Mutations in a minibinder against a bacterial transcriptional regulator

The starting design is an 89-residue minibinder that sits against a short helix and the loop after it in its target, a transcriptional regulator from the Terrabacteria group.

Target sequence: MSAVLSGGLNFPAKTLRRATRAAACSPFRLGLFLALRQTAVPLQDIAGTAGIAQGYSRRNLNELIAENELMWLMQVGLLRREVDGQGLTNRFRLTPLGQQLVLIWQQQGDRLPPAGLRDRFYNAVCRWLRLPF

Starting design: MIKVEVYYKYFIELIKELKEIAKEDGLKKLSKYFDFAYKYVNGKDIKDEEYLKKVHYYLKQVFKYLFGLNVDIIPAKGGKLVIYIKKLD

Computed backbone of the complex, before any changes:
Amino acid sequence: MSAVLSGGLNFPAKTLRRATRAAACSPFRLGLFLALRQTAVPLQDIAGTAGIAQGYSRRNLNELIAENELMWLMQVGLLRREVDGQGLTNRFRLTPLGQQLVLIWQQQGDRLPPAGLRDRFYNAVCRWLRLPF
Amino acid sequence: MIKVEVYYKYFIELIKELKEIAKEDGLKKLSKYFDFAYKYVNGKDIKDEEYLKKVHYYLKQVFKYLFGLNVDIIPAKGGKLVIYIKKLD
């Protein structure tokens, strides 16, 4: 069930790096992504004091800010919104790319990969200028 | 070469984040530059062409030294900027 085991699902190296960089630069902790492997997680569990208490976020984020940060992780392909019969919900899930990446990160330790200065600047540039790197 | 159009409000968010990163990493000169830039762009209309030239110059240096990229920023209609990005040499 490793990345190699998903044999036909080989993501480009730059796609993996872009999504990993985005997650590492985000305000979210590995604990959020581990929870996302189990189930869809609603925005209200990620935002506010709930996000701190659950170990999902390093900071107390209001719902608007938390959603904006999650939207960036969706744009890089790590997350998606859950959909039900009424349309898009306020719950988030891992994509196939996200499932693979979280498994890799979990095998490497109990924290997301570190993000250096270059990674943080590069992520900010890509995010706000909408670049595909 | 990559050409992007970006609304000024997203450019403000970029400058804001670059400021925070520089501050957290103790890059005092760069942090002061981005703090100055943020105060002006957040509180004013970015139609001031001379101000945009100053922001452009410092972003060119950041892109060059951190990424090996050349960037050119040009004002556009509708509260937008056009940004050209290409690899240096």

The site runs from Leu117 to Phe133, so residues numbered in that range are the target's and all others are the binder's. The binder's three helices surround target Phe121, its first helix also runs past Trp128, and its strands meet Leu129 and Phe133. All structures here are computer models, and the outcomes are predicted from them, not measured. Each variant is compared with the working design, the best one so far, and its mutations are carried forward only if it improves on that design.

1. What happens on changing glutamate 17 to aspartate, alanine 22 to glutamate and leucine 30 to methionine? Prediction: Affinity falls. Asp17 keeps the hydrogen bond to target Trp128, and position 22 has no lasting target contact in either form. Met30, however, loses leucine's packing against Phe121, while the Asp25 salt bridge to Arg120 and the Leu27 contact with Leu117 also go. This end of the interface seems to loosen, though no single mutation can be blamed.

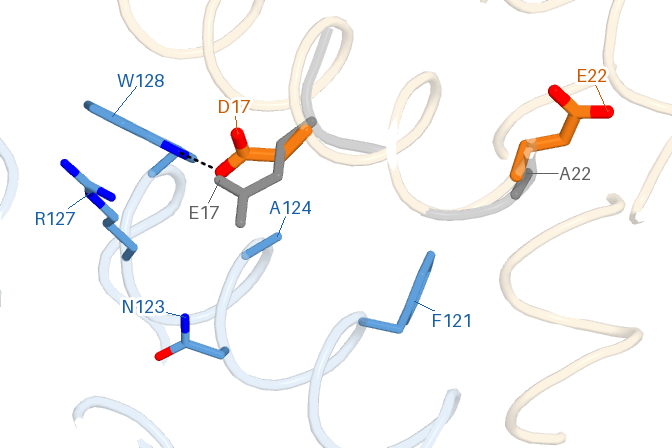
Glutamate 17 to aspartate and alanine 22 to glutamate, with old side chains gray, new ones orange, and target residues including Phe121, Ala124 and Trp128 blue. Here and below, any dashes link polar atoms that lie close in one sampled model; the discussion ignores those that don't recur across predictions.

2. How does glutamate 24 to glutamine fare? Prediction: The mutation is neutral. On the first helix, a salt bridge to target Arg120 becomes a hydrogen bond, suggesting that an uncharged polar partner serves about as well here.

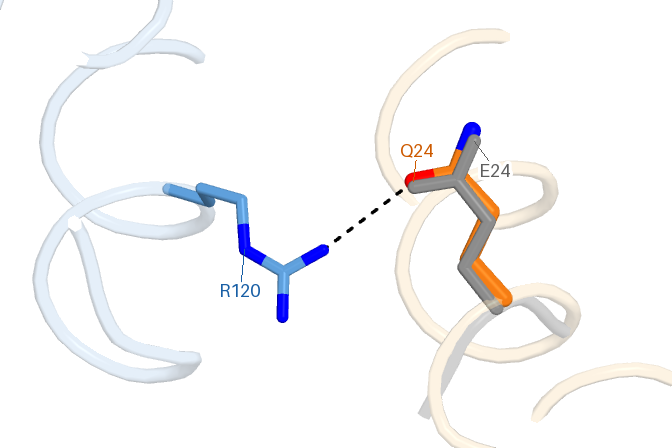
Glutamate 24 to glutamine beside target Arg120.

3. What does tyrosine 10 to aspartate do? Prediction: Affinity stays about level. Tyr10, on the first helix, lies against target Trp128 and Arg130 and hydrogen bonds to the latter. Aspartate trades these contacts for a salt bridge to Arg130, which may offset the missing ring.

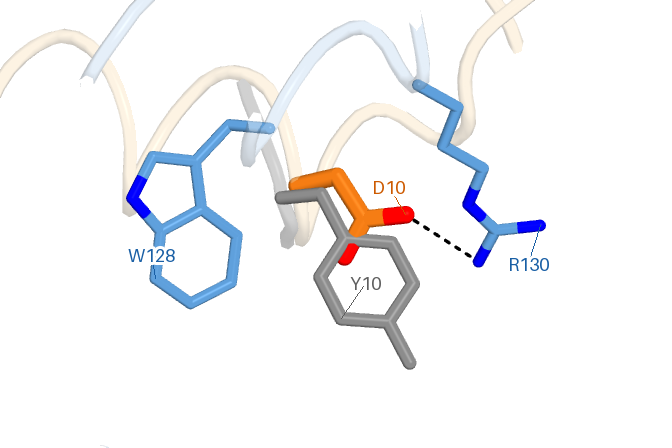
Tyrosine 10 to aspartate with target Trp128 and Arg130.

4. What follows from isoleucine 2 to alanine with leucine 66 to lysine? Prediction: The variant is less likely to bind, by the model. On the first strand, Ala2 no longer reaches target Phe133. On the third helix, Lys66 keeps the backbone hydrogen bond to Arg118 but gives up the packing against Phe121. A new contact between Val4 and Leu131 apparently cannot make up for these nonpolar losses.

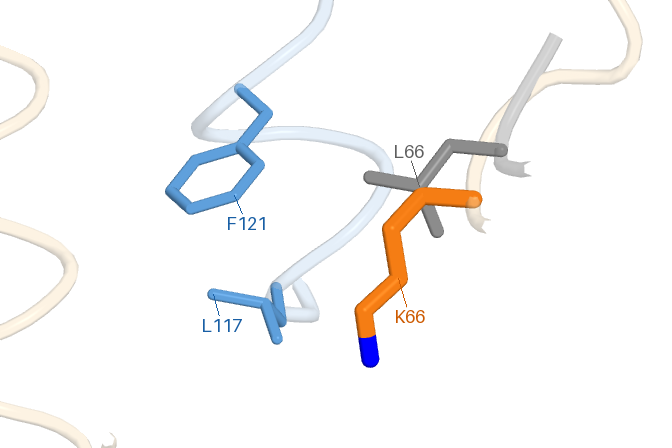
Leucine 66 to lysine near target Leu117 and Phe121.

5. What about leucine 14 to glutamine with leucine 27 to methionine? Prediction: Affinity decreases sharply. Leu14, on the first helix, nestles among target Ala124, Val125, Trp128 and Leu129, while Leu27 touches Leu117 from a loop. The variant cannot be placed reliably on the target, so its contacts are unknown. Burying a polar amide in a hydrophobic patch is a plausible cause, but Met27 may contribute.

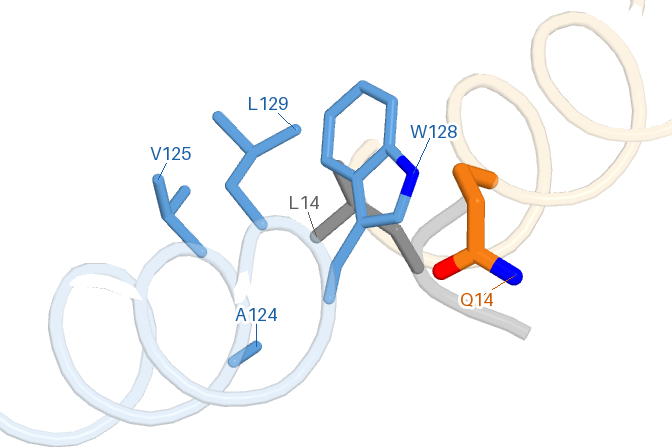
Leucine 14 to glutamine with target Ala124, Val125, Trp128 and Leu129.

6. What is the effect of phenylalanine 67 to leucine? Prediction: Affinity rises, and Leu67 enters the working design. Phe67, on the third helix, rests against target Arg118, Phe121 and Tyr122. Leucine still meets both aromatic rings, reaches Val125 and makes a backbone hydrogen bond to Arg118. Binder Leu69 and Lys87 also gain contact with Phe133, so the smaller side chain may let the two proteins settle together more snugly.

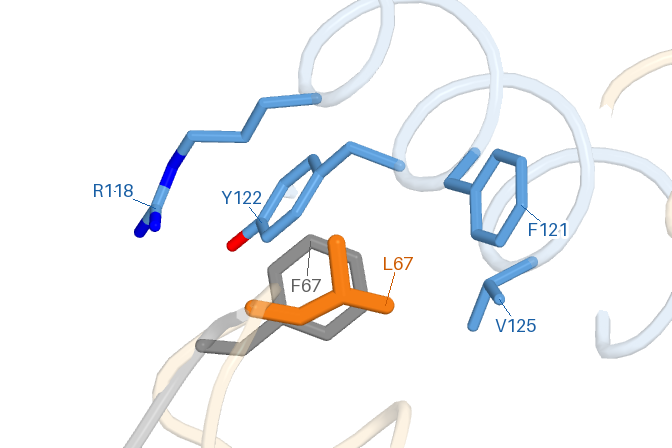
Phenylalanine 67 to leucine among target Arg118, Phe121, Tyr122 and Val125.

7. How does the design respond to leucine 14 to phenylalanine? Prediction: The mutation is deleterious. Phe14 keeps leucine's partners and adds target Phe121, which binder Phe63 now touches too. Yet Ile21, Leu30 and Phe34 all lose Phe121, as though the added bulk displaces that ring from its seat.

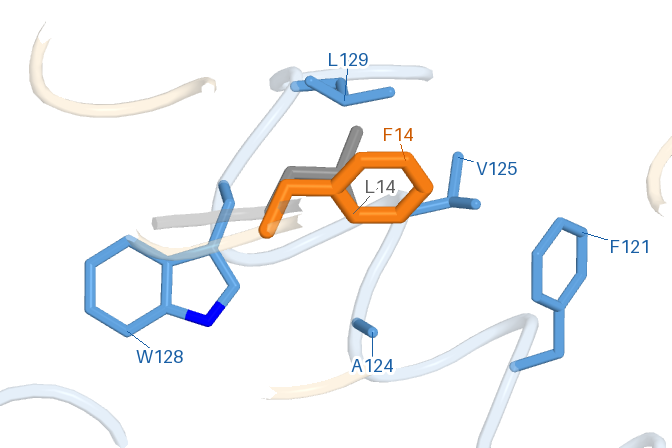
Leucine 14 to phenylalanine with target Phe121, Ala124, Val125, Trp128 and Leu129.

8. What comes of isoleucine 85 to histidine? Prediction: Binding is about as likely as before. From the third strand, histidine extends the contact with target Leu131 to Pro132 and Phe133, and Glu5 and Val6 pick up Arg130. Meanwhile Ile2 loses Phe133, and Phe34 and Val62 lose Phe121. Gains and losses appear to cancel.

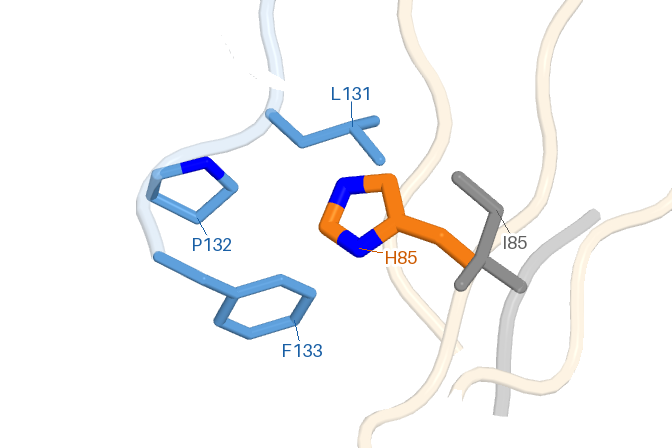
Isoleucine 85 to histidine beside target Leu131, Pro132 and Phe133.

9. What does leucine 14 to isoleucine do? Prediction: Affinity falls steeply. Ile14 retains target Trp128 and Leu129 but loses Ala124 and Val125. Binder Val6 also parts from Leu129 and Glu13 from Trp128, although Ile2 gains Leu131. Isoleucine is the same size as leucine but branches closer to the backbone, so shape probably matters here as well as hydrophobicity.

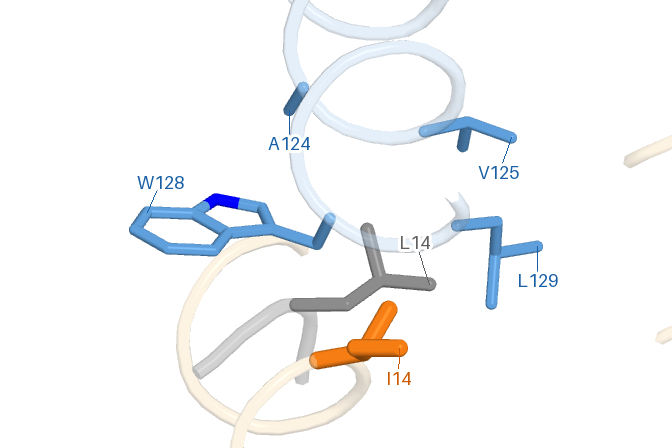
Leucine 14 to isoleucine with target Ala124, Val125, Trp128 and Leu129.

10. How do tyrosine 10 to asparagine, glutamate 13 to isoleucine and glutamate 17 to threonine fare together? Prediction: The set is beneficial, and the working design takes all three. Asn10 replaces ring packing against target Trp128 with a hydrogen bond to its backbone. Ile13 lies against Trp128 as glutamate did, but with a wholly nonpolar side chain. Thr17 gives up a hydrogen bond to Trp128 and only grazes it and Ala124. The new surroundings may suit the tryptophan better, though each mutation's share is unknown.

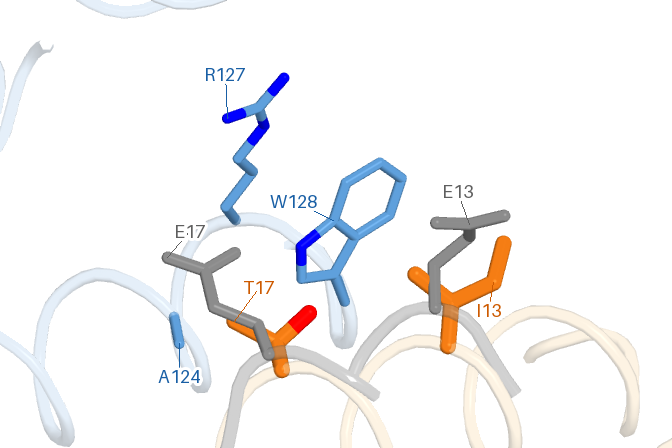
Glutamate 17 to threonine and glutamate 13 to isoleucine near target Ala124, Arg127 and Trp128.

11. On this altered helix, what is the effect of leucine 14 to phenylalanine? Prediction: Affinity decreases. Either side chain touches target Ala124, Val125 and Leu129, but the Asn10 hydrogen bond to Trp128 disappears, Ile2 leaves Phe133 and Phe34 leaves Phe121. The larger ring again seems to fit at the expense of other contacts.

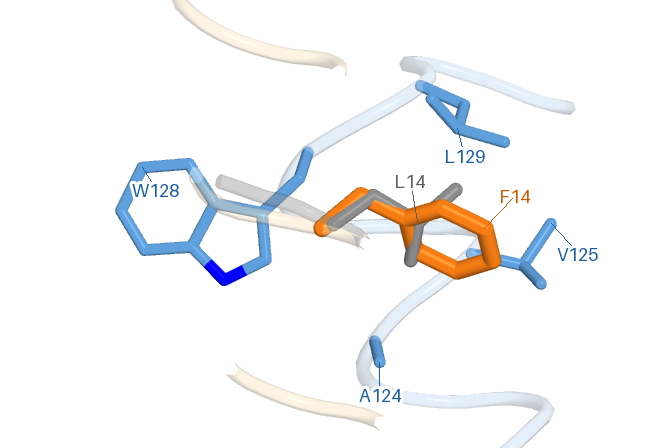
Leucine 14 to phenylalanine among target Ala124, Val125, Trp128 and Leu129.

12. What happens with leucine 14 to isoleucine, alanine 22 to leucine and leucine 67 to tyrosine? Prediction: By the model, binding is far less likely. In the working design, Leu14 meets target Ala124, Val125 and Leu129, Ala22 brushes Phe121, and Leu67 lies against Phe121 and Tyr122. The variant yields no dependable complex for comparison. Ile14 is a suspect, given its earlier result alone, and the two larger side chains might also crowd Phe121.

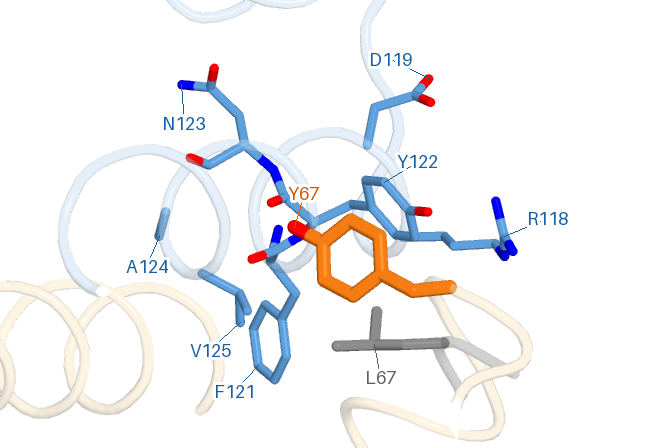
Leucine 67 to tyrosine, with the variant laid onto the earlier design's pose, near target Arg118, Phe121, Tyr122 and Val125.

13. What about isoleucine 2 to methionine with asparagine 10 to phenylalanine? Prediction: Affinity is essentially unchanged. Met2 covers target Pro132 and Phe133 as isoleucine did. Phe10 exchanges the hydrogen bond to the Trp128 backbone for packing against that residue, possibly an even trade.

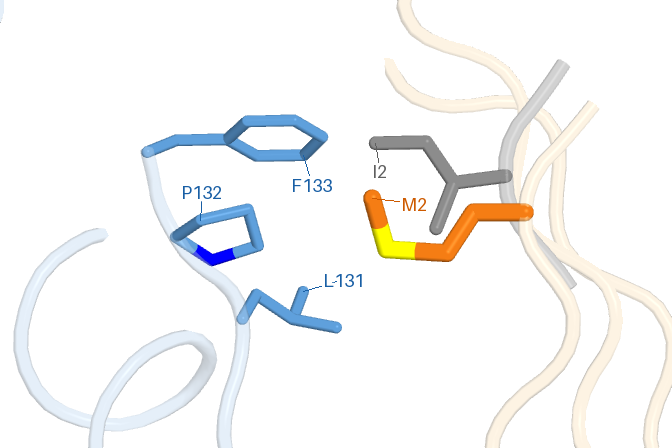
Isoleucine 2 to methionine beside target Leu131, Pro132 and Phe133.

14. What follows from isoleucine 21 to phenylalanine with phenylalanine 63 to methionine? Prediction: The pair is neutral. Position 21 still meets target Arg120 and Phe121 from the first helix, and position 63 still meets Val125 from the third. Val6 gains Arg130 and Leu67 gains Val125, while the Glu24 salt bridge to Arg120 breaks. Both positions seem to tolerate another hydrophobic shape, at least in combination.

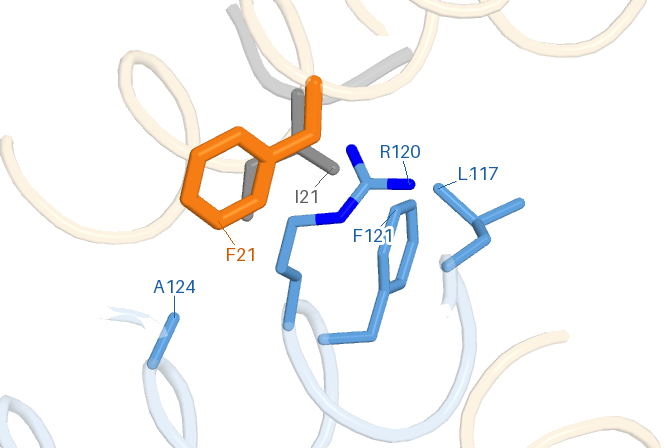
Isoleucine 21 to phenylalanine with target Leu117, Arg120, Phe121 and Ala124.

15. How does the design respond to leucine 27 to arginine with isoleucine 85 to valine? Prediction: Affinity increases, and both mutations join the working design. Arg27 keeps the loop's contact with target Leu117, presumably through the hydrocarbon part of its side chain. Val85, though smaller than isoleucine, touches Phe133 as well as Leu131. Binder Val6 also gains packing against Arg130, and Leu66 against Arg118. A closer fit at both ends of the site may explain the result, which belongs to the pair.

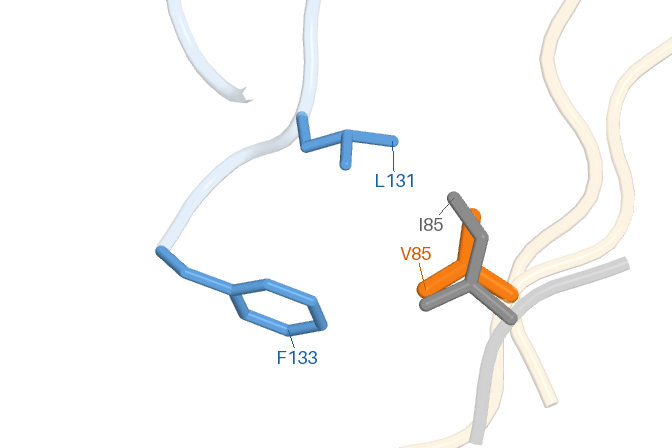
Isoleucine 85 to valine beside target Leu131 and Phe133.

16. What comes of leucine 14 to phenylalanine with serine 31 to glutamate? Prediction: The variant is less likely to bind. Phe14 has the same target partners as leucine, and position 31, on the second helix, makes no persistent contact before or after. Elsewhere Val6 loses Arg130, Leu30 loses Phe121 and Asn10 loses its hydrogen bond to Trp128. This resembles the earlier Phe14 variants, though an effect of Glu31 cannot be excluded.

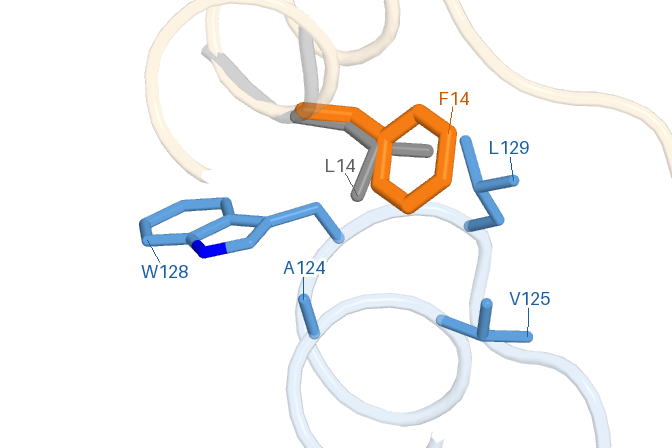
Leucine 14 to phenylalanine against target Ala124, Val125, Trp128 and Leu129.

The best design overall is variant 15, which differs from the start by Asn10, Ile13, Thr17, Arg27, Leu67 and Val85. Its predicted affinity is far higher than the starting design's, and its interface is modelled with confidence.

Final design: MIKVEVYYKNFIILIKTLKEIAKEDGRKKLSKYFDFAYKYVNGKDIKDEEYLKKVHYYLKQVFKYLLGLNVDIIPAKGGKLVIYVKKLD

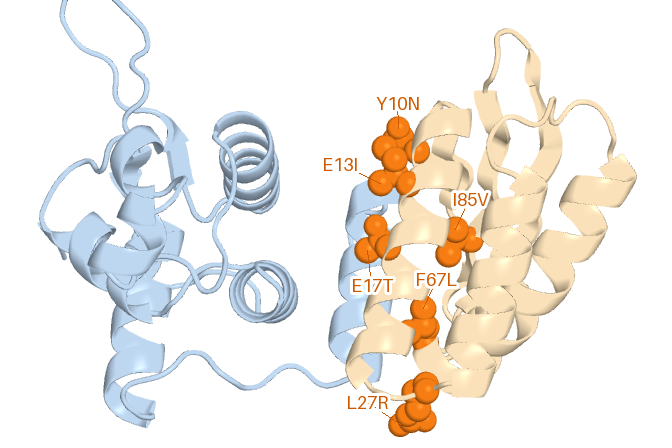
The whole final complex, with the target pale blue, the binder pale orange and side chains that differ from the start as orange spheres.

What does this target want from a binder? The predictions favor a closely fitted hydrophobic surface, with leucine at position 14 against target Ala124, Val125, Trp128 and Leu129. Target Phe121 is enclosed by Leu18, Ile21, Leu30, Phe34, Val62, Leu66 and Leu67, and leucine is preferred to phenylalanine at 67. Along the strands, the aliphatic Ile2, Val4, Val6, Leu69, Ile83 and Val85 hold the stretch from Leu129 to Phe133.

At the edges, the predictions favor Asn10, Ile13 and Thr17 as a set around Trp128, and Arg27 together with Val85, while Asp25 keeps its salt bridge to Arg120. Positions 10 and 24 accept more than one kind of side chain. The models argue against aromatic, beta-branched and probably polar replacements for Leu14, and for caution with mutations that strip packing from Phe121.